# Mutating a helical minibinder against a YkuS family protein

The starting design was a 78-residue helical minibinder that lay against a YkuS family protein from Alicyclobacillaceae. Helix 1 made most of the interface, with helix 4 alongside it.

Target sequence, possibly one domain of the protein: MKAVAVEPGLTPVKEYLQRQGCQVVDMSSHMEPSVGAVVITGLDKNLMGMQSAIQQVPVISADGLSPEAVYDRVKDYLR

Starting binder: SNYLSKKAERIVMILSFIGMLYANEKDRKEIEKLYEEFRKSGGSKKAFKKIIKLFEKLGKEGKSPFKELAKNLKKLLQ

In silico complex, binder last:
């Protein structure tokens, strides 16, 4: 099972994903677990140009999403 | 200024992390070292430019997605 990397400060999202059994890793350092998805607070112009190049490890904005909606977006990438 | 803004530091963190995910073990350790130098410097442009140079080198070696990562990092200097 692949981990999900969550930007520091998204505490409700991190806690919800952990309750769903996800392995959550901190973006401040890379850990041994394979990462299947990245969750951040929002997409800037500097990040929007990356999506086609990194399709196998999606970067998902949590902006405007419940923790449940974030989980629904990432769960298929974590298997 | 000799330093990036806090907003720019966040983008460097995210793009460096993505670089670490796609790198082989050797390149990942090098990215970690340069990012740690950048973080310890308080976001200095000097340390930031070292990350750009590494990602440009990796992109020239044909390693995906380092060409795109370097391009997006360079926008923070404009």
């Amino acid at each position: 099972m692949k981990a999900v990397a969550v930007e520091p400060g998204l505490t409700p999202v991190k806690e919800y994903l952990q309750r769903q059994g996800c392995q959550v890793v901190d973006m401040s350092s890379h850990m041994e677990p394979s990462v299947g998805a990245v969750v951040i607070t929002g997409l800037d112009k500097n990040l929007m140009g990356m999506q086609s190049a990194i399709q196998q490890v999606p970067v998902i904005s949590a902006d405007g999403l419940s923790p449940e909606a974030v989980y629904d977006r990432v769960k298929d990438y974590l298997r | 200024s000799n330093y990036l803004s806090k907003k720019a530091e966040r983008i460097v963190m995210i793009l460096s992390f993505i670089g670490m995910l796609y790198a082989n073990e050797k390149d990942r350790k090098e990215i970690e070292k340069l990012y740690e130098e950048f973080r310890k410097s308080g976001g200095s442009k000097k340390a930031f430019k070292k990350i750009i140079k590494l990602f440009e080198k990796l992109g020239k070696e044909g390693k995906s997605p380092f060409k795109e990562l370097a391009k997006n990092l360079k926008k923070l200097l404009q």

Target residues are always labelled as such below; all others belong to the binder. At one end of helix 1, Arg10 formed salt bridges with target Glu7 and Asp44. Further along, Ile14, Leu15, Phe17 and Ile18 covered a hydrophobic surface including target Ala5, Met27, Ile40, Leu47 and Ile54. On helix 4, Glu68, Leu69 and Asn72 gathered around target Met50.

All structures and effects on binding described here were computed, not measured. Each design was made from, and compared with, the best one so far, called the baseline.

## 1. p.Phe17Trp and p.Met20Tyr

Together, p.Phe17Trp and p.Met20Tyr in helix 1 gave a large predicted gain. Trp17 kept the contacts with target Ala5 and Met27, reached target Met31, and hydrogen-bonded to the backbone of target Met27, which a phenylalanine side chain cannot do. Met20 had lacked a steady partner, whereas Tyr20 lay against target Met31, Glu32 and Pro33. Both rings probably helped cover this loop, though their contributions were not separated. This design became the baseline.

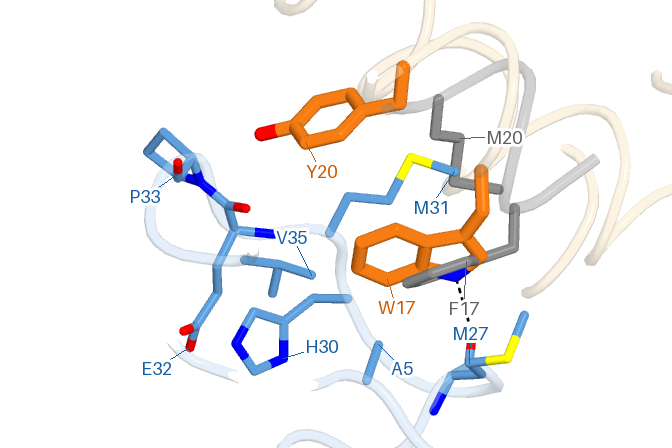
p.Phe17Trp and p.Met20Tyr by target Met27, Met31 and Pro33, with old side chains gray, new ones orange and target residues blue. Only one of the repeated predictions is pictured each time, with dashes for its possible hydrogen bonds; the text goes by what most predictions agree on, which may be fewer bonds.

## 2. p.Glu32Asp and p.Tyr35Trp

The helix 2 mutations p.Glu32Asp and p.Tyr35Trp left predicted binding about the same. Either acid at position 32 only grazed target Met31. Trp35 kept tyrosine's contact with that methionine, adding target Ser28 and a hydrogen bond to the backbone of target Ser29. These extra contacts at the rim brought no evident benefit, and neither mutation was kept.

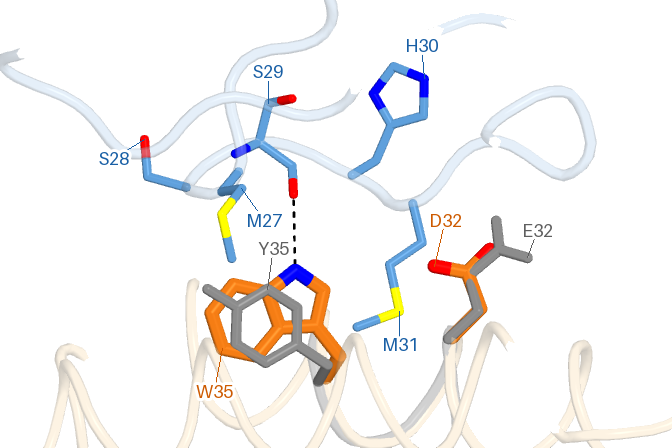
p.Tyr35Trp and p.Glu32Asp beside target Ser28, Ser29 and Met31.

## 3. p.Trp17Val and p.Arg39Glu

A large predicted loss followed p.Trp17Val and p.Arg39Glu. Val17 still touched target Met27 but gave up the backbone hydrogen bond and the packing against target Ala5 and Met31. Position 39, in helix 2, only brushed target Ser28 with either charge, so the missing indole ring was the likelier cause.

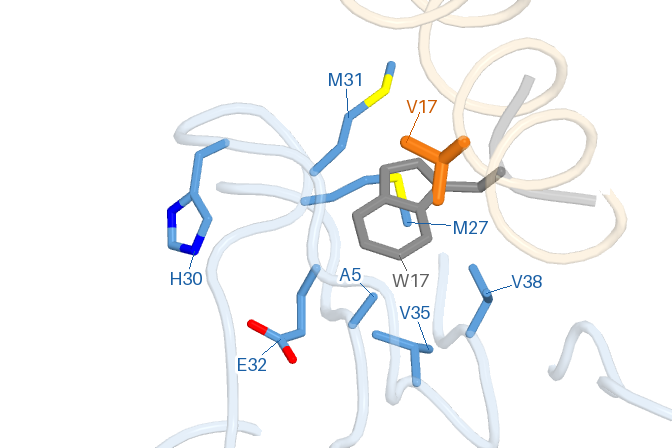
p.Trp17Val among target Ala5, Met27 and Met31.

## 4. p.Ile14Met and p.Glu68Lys

Combining p.Ile14Met with p.Glu68Lys produced a predicted loss. Met14 met target Ile40 and Leu47 as isoleucine had, while Lys68 stayed on target Met50 and added a hydrogen bond to the backbone of target Gly49. Although Asn72 slipped off target Met50, the contacts do not clearly explain the result. A flexible methionine may have fitted less snugly than a branched isoleucine.

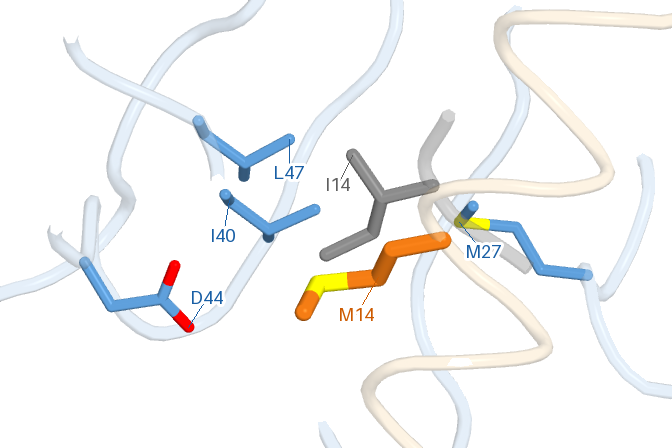
p.Ile14Met facing target Met27, Ile40 and Leu47.

## 5. p.Arg10Ser, p.Trp17Thr, p.Arg39Ser and p.Glu68Thr

The design carrying p.Arg10Ser, p.Trp17Thr, p.Arg39Ser and p.Glu68Thr showed a large predicted loss. Ser10 lost arginine's salt bridges to target Glu7 and Asp44, along with its hydrogen bonds to target Thr41 and Gly42. Thr17 scarcely reached target Met27 and Met31. Little changed at positions 39 and 68, which suggests that shortening the two long helix 1 side chains did most of the damage.

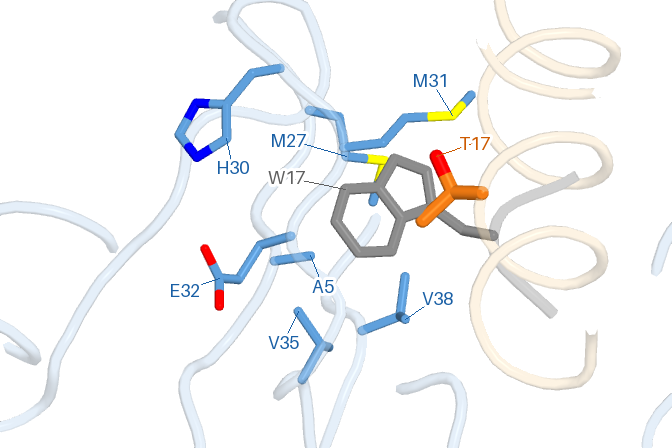
p.Trp17Thr with target Ala5, Met27 and Met31.

## 6. p.Glu68Arg and p.Asn72Gln

In helix 4, p.Glu68Arg and p.Asn72Gln brought a predicted gain. In the baseline, both positions had rested only on target Met50. Arg68 added packing against target Ala53 and a hydrogen bond to target Ser52, while Gln72 packed against and hydrogen-bonded to target Asn46. Glutamine's extra methylene plausibly gave its amide better reach. Both mutations entered the baseline.

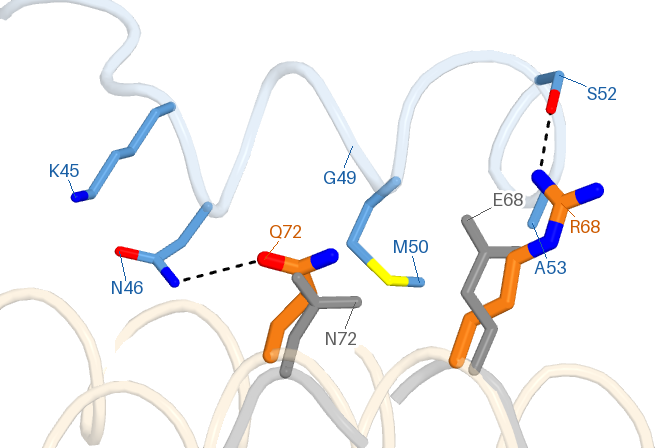
p.Asn72Gln and p.Glu68Arg along target Asn46, Met50, Ser52 and Ala53.

## 7. p.Leu15Ile and p.Arg68Glu

Predicted binding was essentially unchanged by p.Leu15Ile and p.Arg68Glu. Position 15 traded target Leu47 for target Met50, one hydrophobic partner for another. Glu68 lost the bond to target Ser52 but still lay on target Met50 and Ala53. This hinted that Gln72 had mattered more than Arg68 in design 6. The baseline stayed as it was.

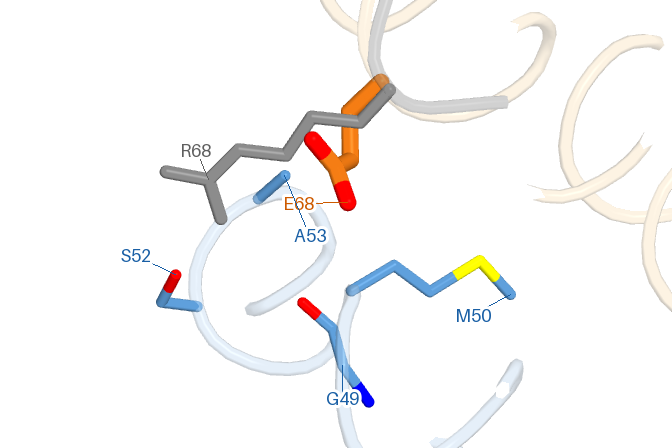
p.Arg68Glu next to target Met50, Ser52 and Ala53.

## 8. p.Arg10Lys and p.Leu69Lys

Introducing p.Arg10Lys and p.Leu69Lys led to a predicted loss. Lys10 kept the salt bridge to target Glu7 and still bonded to target Thr41, but missed the backbone of target Gly42. Lys69 abandoned leucine's contact with target Met50. Either could have been responsible: lysine spreads hydrogen bonds less widely than arginine, and it is a poor substitute for leucine in hydrophobic packing.

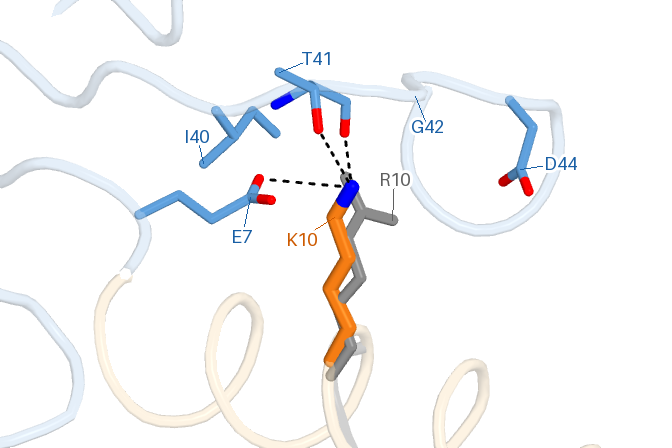
p.Arg10Lys near target Glu7, Thr41 and Gly42.

## 9. p.Tyr20Trp and p.Leu76Ser

With p.Tyr20Trp and p.Leu76Ser came a large predicted loss. Trp20 retained tyrosine's partners and added target Val35, while Leu76 had hardly touched target Asn46 before serine replaced it, so the direct contacts explain little. Nearby, Trp17 lost target Val25 and His30. The bigger ring may have displaced its neighbour, or serine may have weakened the packing of helix 4 within the binder.

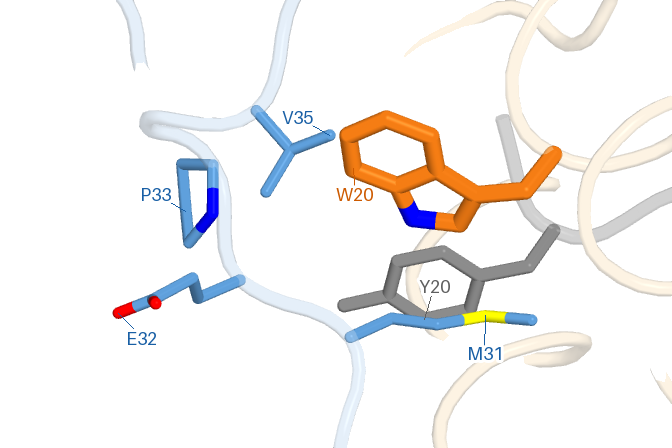
p.Tyr20Trp against target Met31, Glu32, Pro33 and Val35.

## 10. p.Tyr20Met and p.Arg68Glu

Pairing p.Tyr20Met with p.Arg68Glu caused a large predicted loss. Met20 held target Met31 but let go of target Glu32 and Pro33, and Glu68 touched only target Met50. Because p.Arg68Glu had been tolerated in design 7, position 20 was the stronger suspect. A thin methionine probably could not cover the loop as the flat tyrosine ring had.

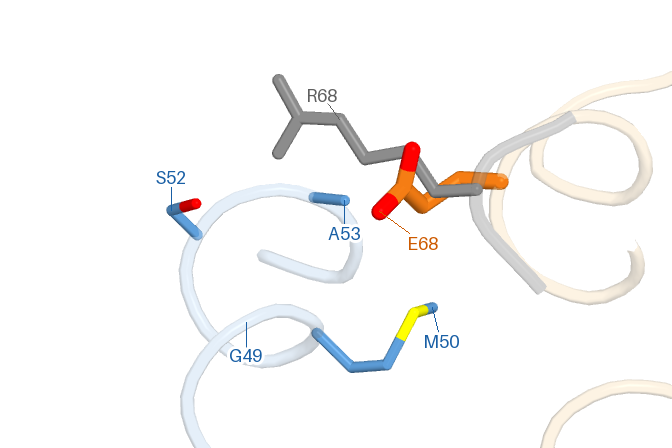
p.Arg68Glu with target Gly49, Met50, Ser52 and Ala53.

## 11. p.Ile11Thr, p.Leu15Ile, p.Arg68Glu and p.Lys75Glu

The combination of p.Ile11Thr, p.Leu15Ile, p.Arg68Glu and p.Lys75Glu yielded a predicted gain. Ile11 had leaned on the polar target residues Asp44 and Asn46; Thr11 instead hydrogen-bonded to target Asp44 and packed against target Leu47. In helix 4, Glu75 bonded to target Asn46, which lysine had only skimmed. Ile15 touched target Leu47 and Met50, and Glu68 gave up the bond to target Ser52.

The mutations at 15 and 68 had been neutral together in design 7, pointing to Thr11, Glu75 or both, probably because they gave polar target groups a partner. All four were carried into the baseline.

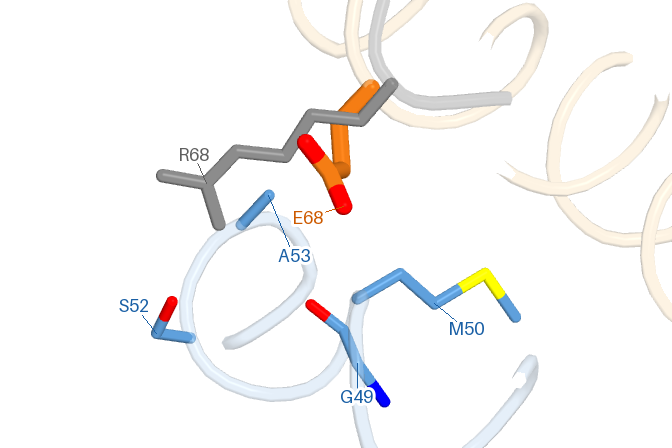
p.Arg68Glu opposite target Met50, Ser52 and Ala53.

## 12. p.Trp17Glu and p.Leu21Asn

A large predicted loss resulted from p.Trp17Glu and p.Leu21Asn in helix 1. Glu17 lost target Ala5, Val25 and His30, and Asn21 lost target Pro33. They found backbone hydrogen bonds to target Glu32 and Val35, respectively, but these apparently could not repay the lost packing and the cost of placing polar groups on a greasy patch.

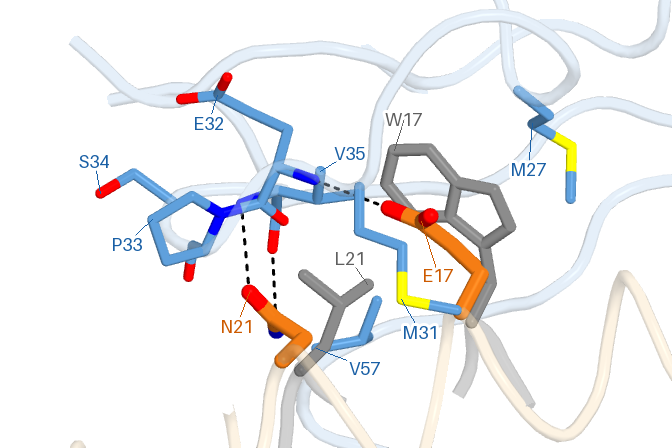
p.Trp17Glu and p.Leu21Asn by target Met27, Glu32, Pro33 and Val35.

## 13. p.Thr11Ile, p.Trp17Val, p.Tyr20Met and p.Leu54Phe

Making p.Thr11Ile, p.Trp17Val, p.Tyr20Met and p.Leu54Phe together gave a large predicted loss. Ile11 could not hydrogen-bond to target Asp44, Val17 retained only target Met27 and Met31, and Met20 exchanged target Glu32 and Pro33 for target Ser29. Position 54, in helix 3, had no steady target contact either way. Designs 3 and 10 suggest that removing the aromatic pair mattered most.

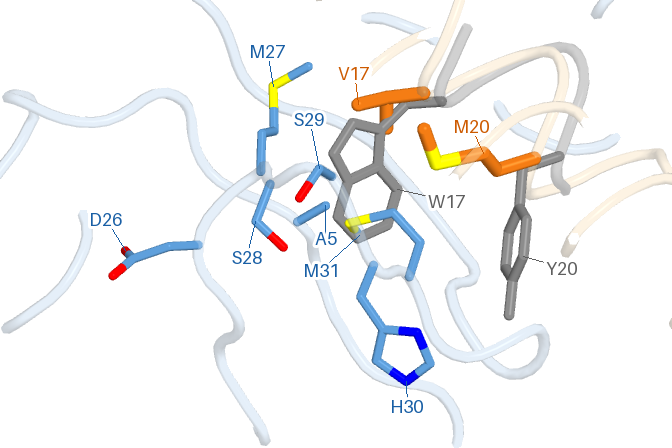
p.Trp17Val and p.Tyr20Met near target Ala5, Met27, Ser29 and Met31.

## 14. p.Thr11Ile, p.Ile15Leu, p.Trp17Phe and p.Gln72Glu

For p.Thr11Ile, p.Ile15Leu, p.Trp17Phe and p.Gln72Glu, the outcome was a large predicted loss. Phe17 still packed in the same site but lacked the bond to the backbone of target Met27 and the contacts with target Val25 and Met31. Ile11 lost the bond to target Asp44, and Leu15 drew back from target Leu47 and Met50. Glu72 preserved the bond to target Asn46, so the helix 1 reversions looked more costly.

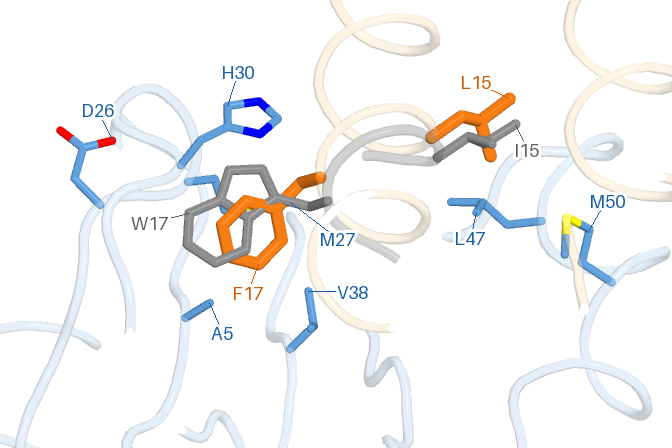
p.Trp17Phe and p.Ile15Leu with target Ala5, Met27, Leu47 and Met50.

## 15. p.Met13Tyr and p.Ile18Val

The helix 1 pair p.Met13Tyr and p.Ile18Val registered a large predicted loss. Tyr13 gained hydrogen bonds to the backbone of target Met27 and Ser28 but left target Pro8. Val18, one carbon smaller than isoleucine, kept target Ile54 and lost target Met50 and Val59. Arg10 also lost its salt bridge to target Asp44. As in design 12, new hydrogen bonds seemed a poor exchange for hydrophobic fit.

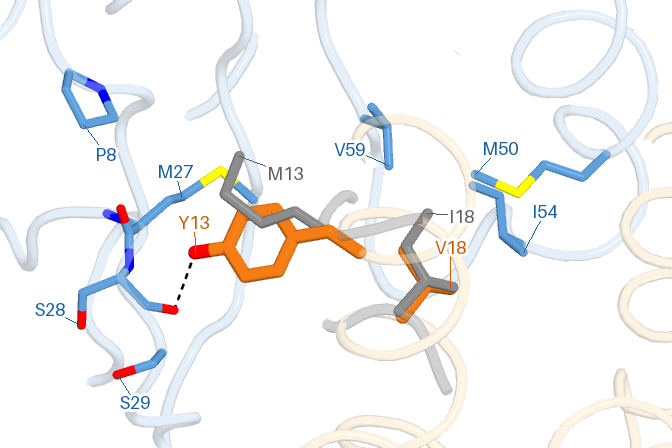
p.Met13Tyr and p.Ile18Val among target Pro8, Met27, Ile54 and Val59.

## 16. p.Lys6Pro, p.Thr11Ile, p.Trp17Phe and p.Tyr20Met

This design combined p.Lys6Pro, p.Thr11Ile, p.Trp17Phe and p.Tyr20Met, and the predicted loss was large. The hydrogen bonds from position 11 to target Asp44 and from position 17 to target Met27 disappeared. Phe17 touched only target Ala5 and Met27, and Met20 only target Met31. Position 6 remained outside the interface, although proline may have added a penalty by disturbing helix 1.

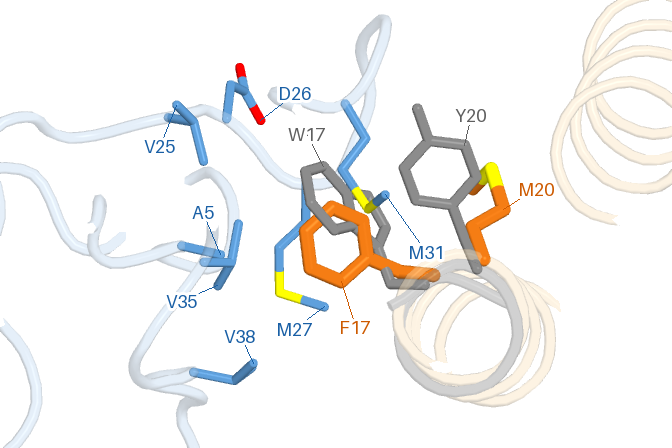
p.Trp17Phe and p.Tyr20Met beside target Ala5, Val25, Met27 and Met31.

## 17. p.Ile15Val and p.Tyr22Leu

There was no appreciable predicted change with p.Ile15Val and p.Tyr22Leu in helix 1. Val15 kept target Met50 but not target Leu47. Leu22 lost tyrosine's backbone hydrogen bonds to target Ile54, Gln56 and Val57, while still resting on the latter two. Those bonds may have been worth little because water could satisfy the same loop. The baseline was retained.

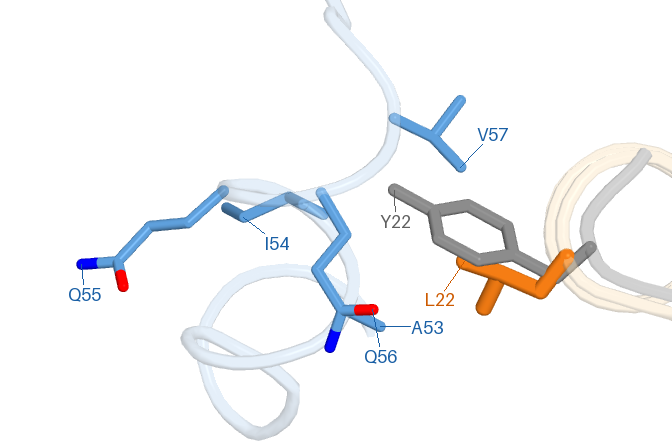
p.Tyr22Leu alongside target Ile54, Gln56 and Val57.

## 18. p.Ile14Ala and p.Glu75Met

The mutations p.Ile14Ala and p.Glu75Met produced a large predicted loss. Ala14 fell almost out of reach of target Met27, Ile40 and Leu47, probably leaving a hollow in the middle of the interface. Met75 lost the hydrogen bond to target Asn46. The disturbance extended to Arg10, which lost its links to target Thr41, Gly42 and Asp44.

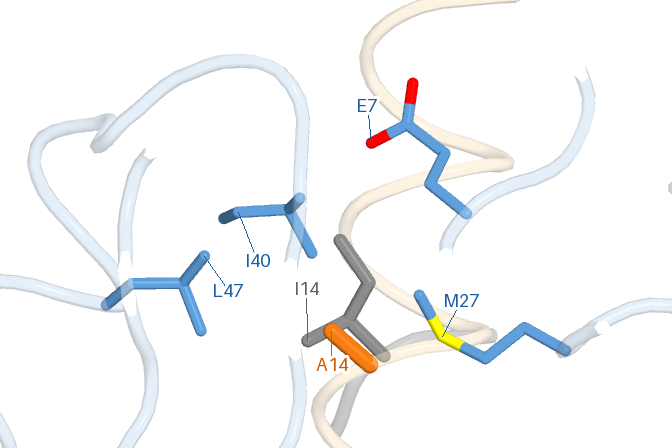
p.Ile14Ala facing target Met27, Ile40 and Leu47.

## 19. p.Leu21Lys, p.Tyr22Glu, p.Glu68Ala and p.Glu75Ile

Taken together, p.Leu21Lys, p.Tyr22Glu, p.Glu68Ala and p.Glu75Ile gave a predicted loss. Lys21 left target Pro33 and stretched across target Val35, Gly36, Val57 and Pro58, while Glu22 retained only target Val57. Ala68 made little contact with target Met50 and Ala53, and Ile75 could not bond to target Asn46. Charges on a largely nonpolar surface and a looser helix 4 contact could both have contributed. None of these mutations was kept.

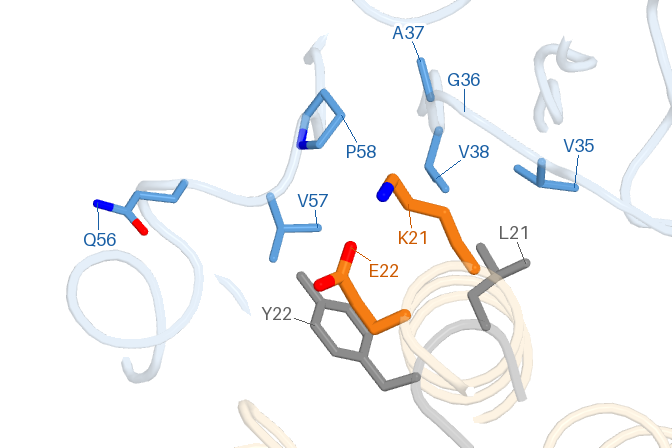
p.Leu21Lys and p.Tyr22Glu near target Val35, Gln56, Val57 and Pro58.

## The best design and what the predictions favor

Design 11 was the best overall, with a confidently modelled interface and a large predicted gain over the start. It carried p.Ile11Thr, p.Leu15Ile, p.Phe17Trp, p.Met20Tyr, p.Asn72Gln and p.Lys75Glu; position 68 had returned to glutamate.

Its sequence: SNYLSKKAERTVMIISWIGYLYANEKDRKEIEKLYEEFRKSGGSKKAFKKIIKLFEKLGKEGKSPFKELAKQLKELLQ

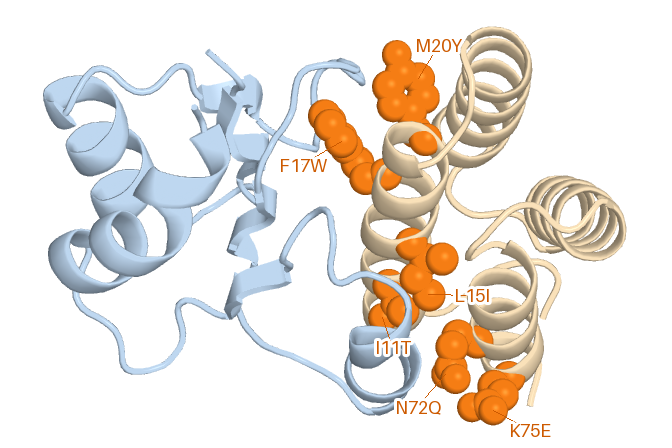
The whole final complex, with the target pale blue, the binder pale orange and side chains that differ from the start as orange spheres.

The predictions favor a binder whose helix 1 fills the target's hydrophobic surface. The strongest case is for tryptophan at 17, combining broad packing with a hydrogen bond to the backbone of target Met27, and tyrosine at 20, covering target Met31 to Pro33. Met13, Ile14 and Ile18 complete that face with sizeable nonpolar side chains. Since mutations always came in groups, these individual preferences are inferences.

Beside this core, the predictions favor matched polar partners: arginine at 10 for target Glu7, Thr41, Gly42 and Asp44, threonine at 11 for target Asp44, and glutamine at 72 and glutamate at 75 for target Asn46. Positions 15, 22, 32, 35 and 68 appear more forgiving.

They argue against shrinking the side chains at 14, 17 or 18, replacing Trp17 or Tyr20 even with another aromatic, and putting polar or charged residues at 17, 21 or 69. Extra hydrogen bonds at the rim are not expected to make up for lost packing in the centre.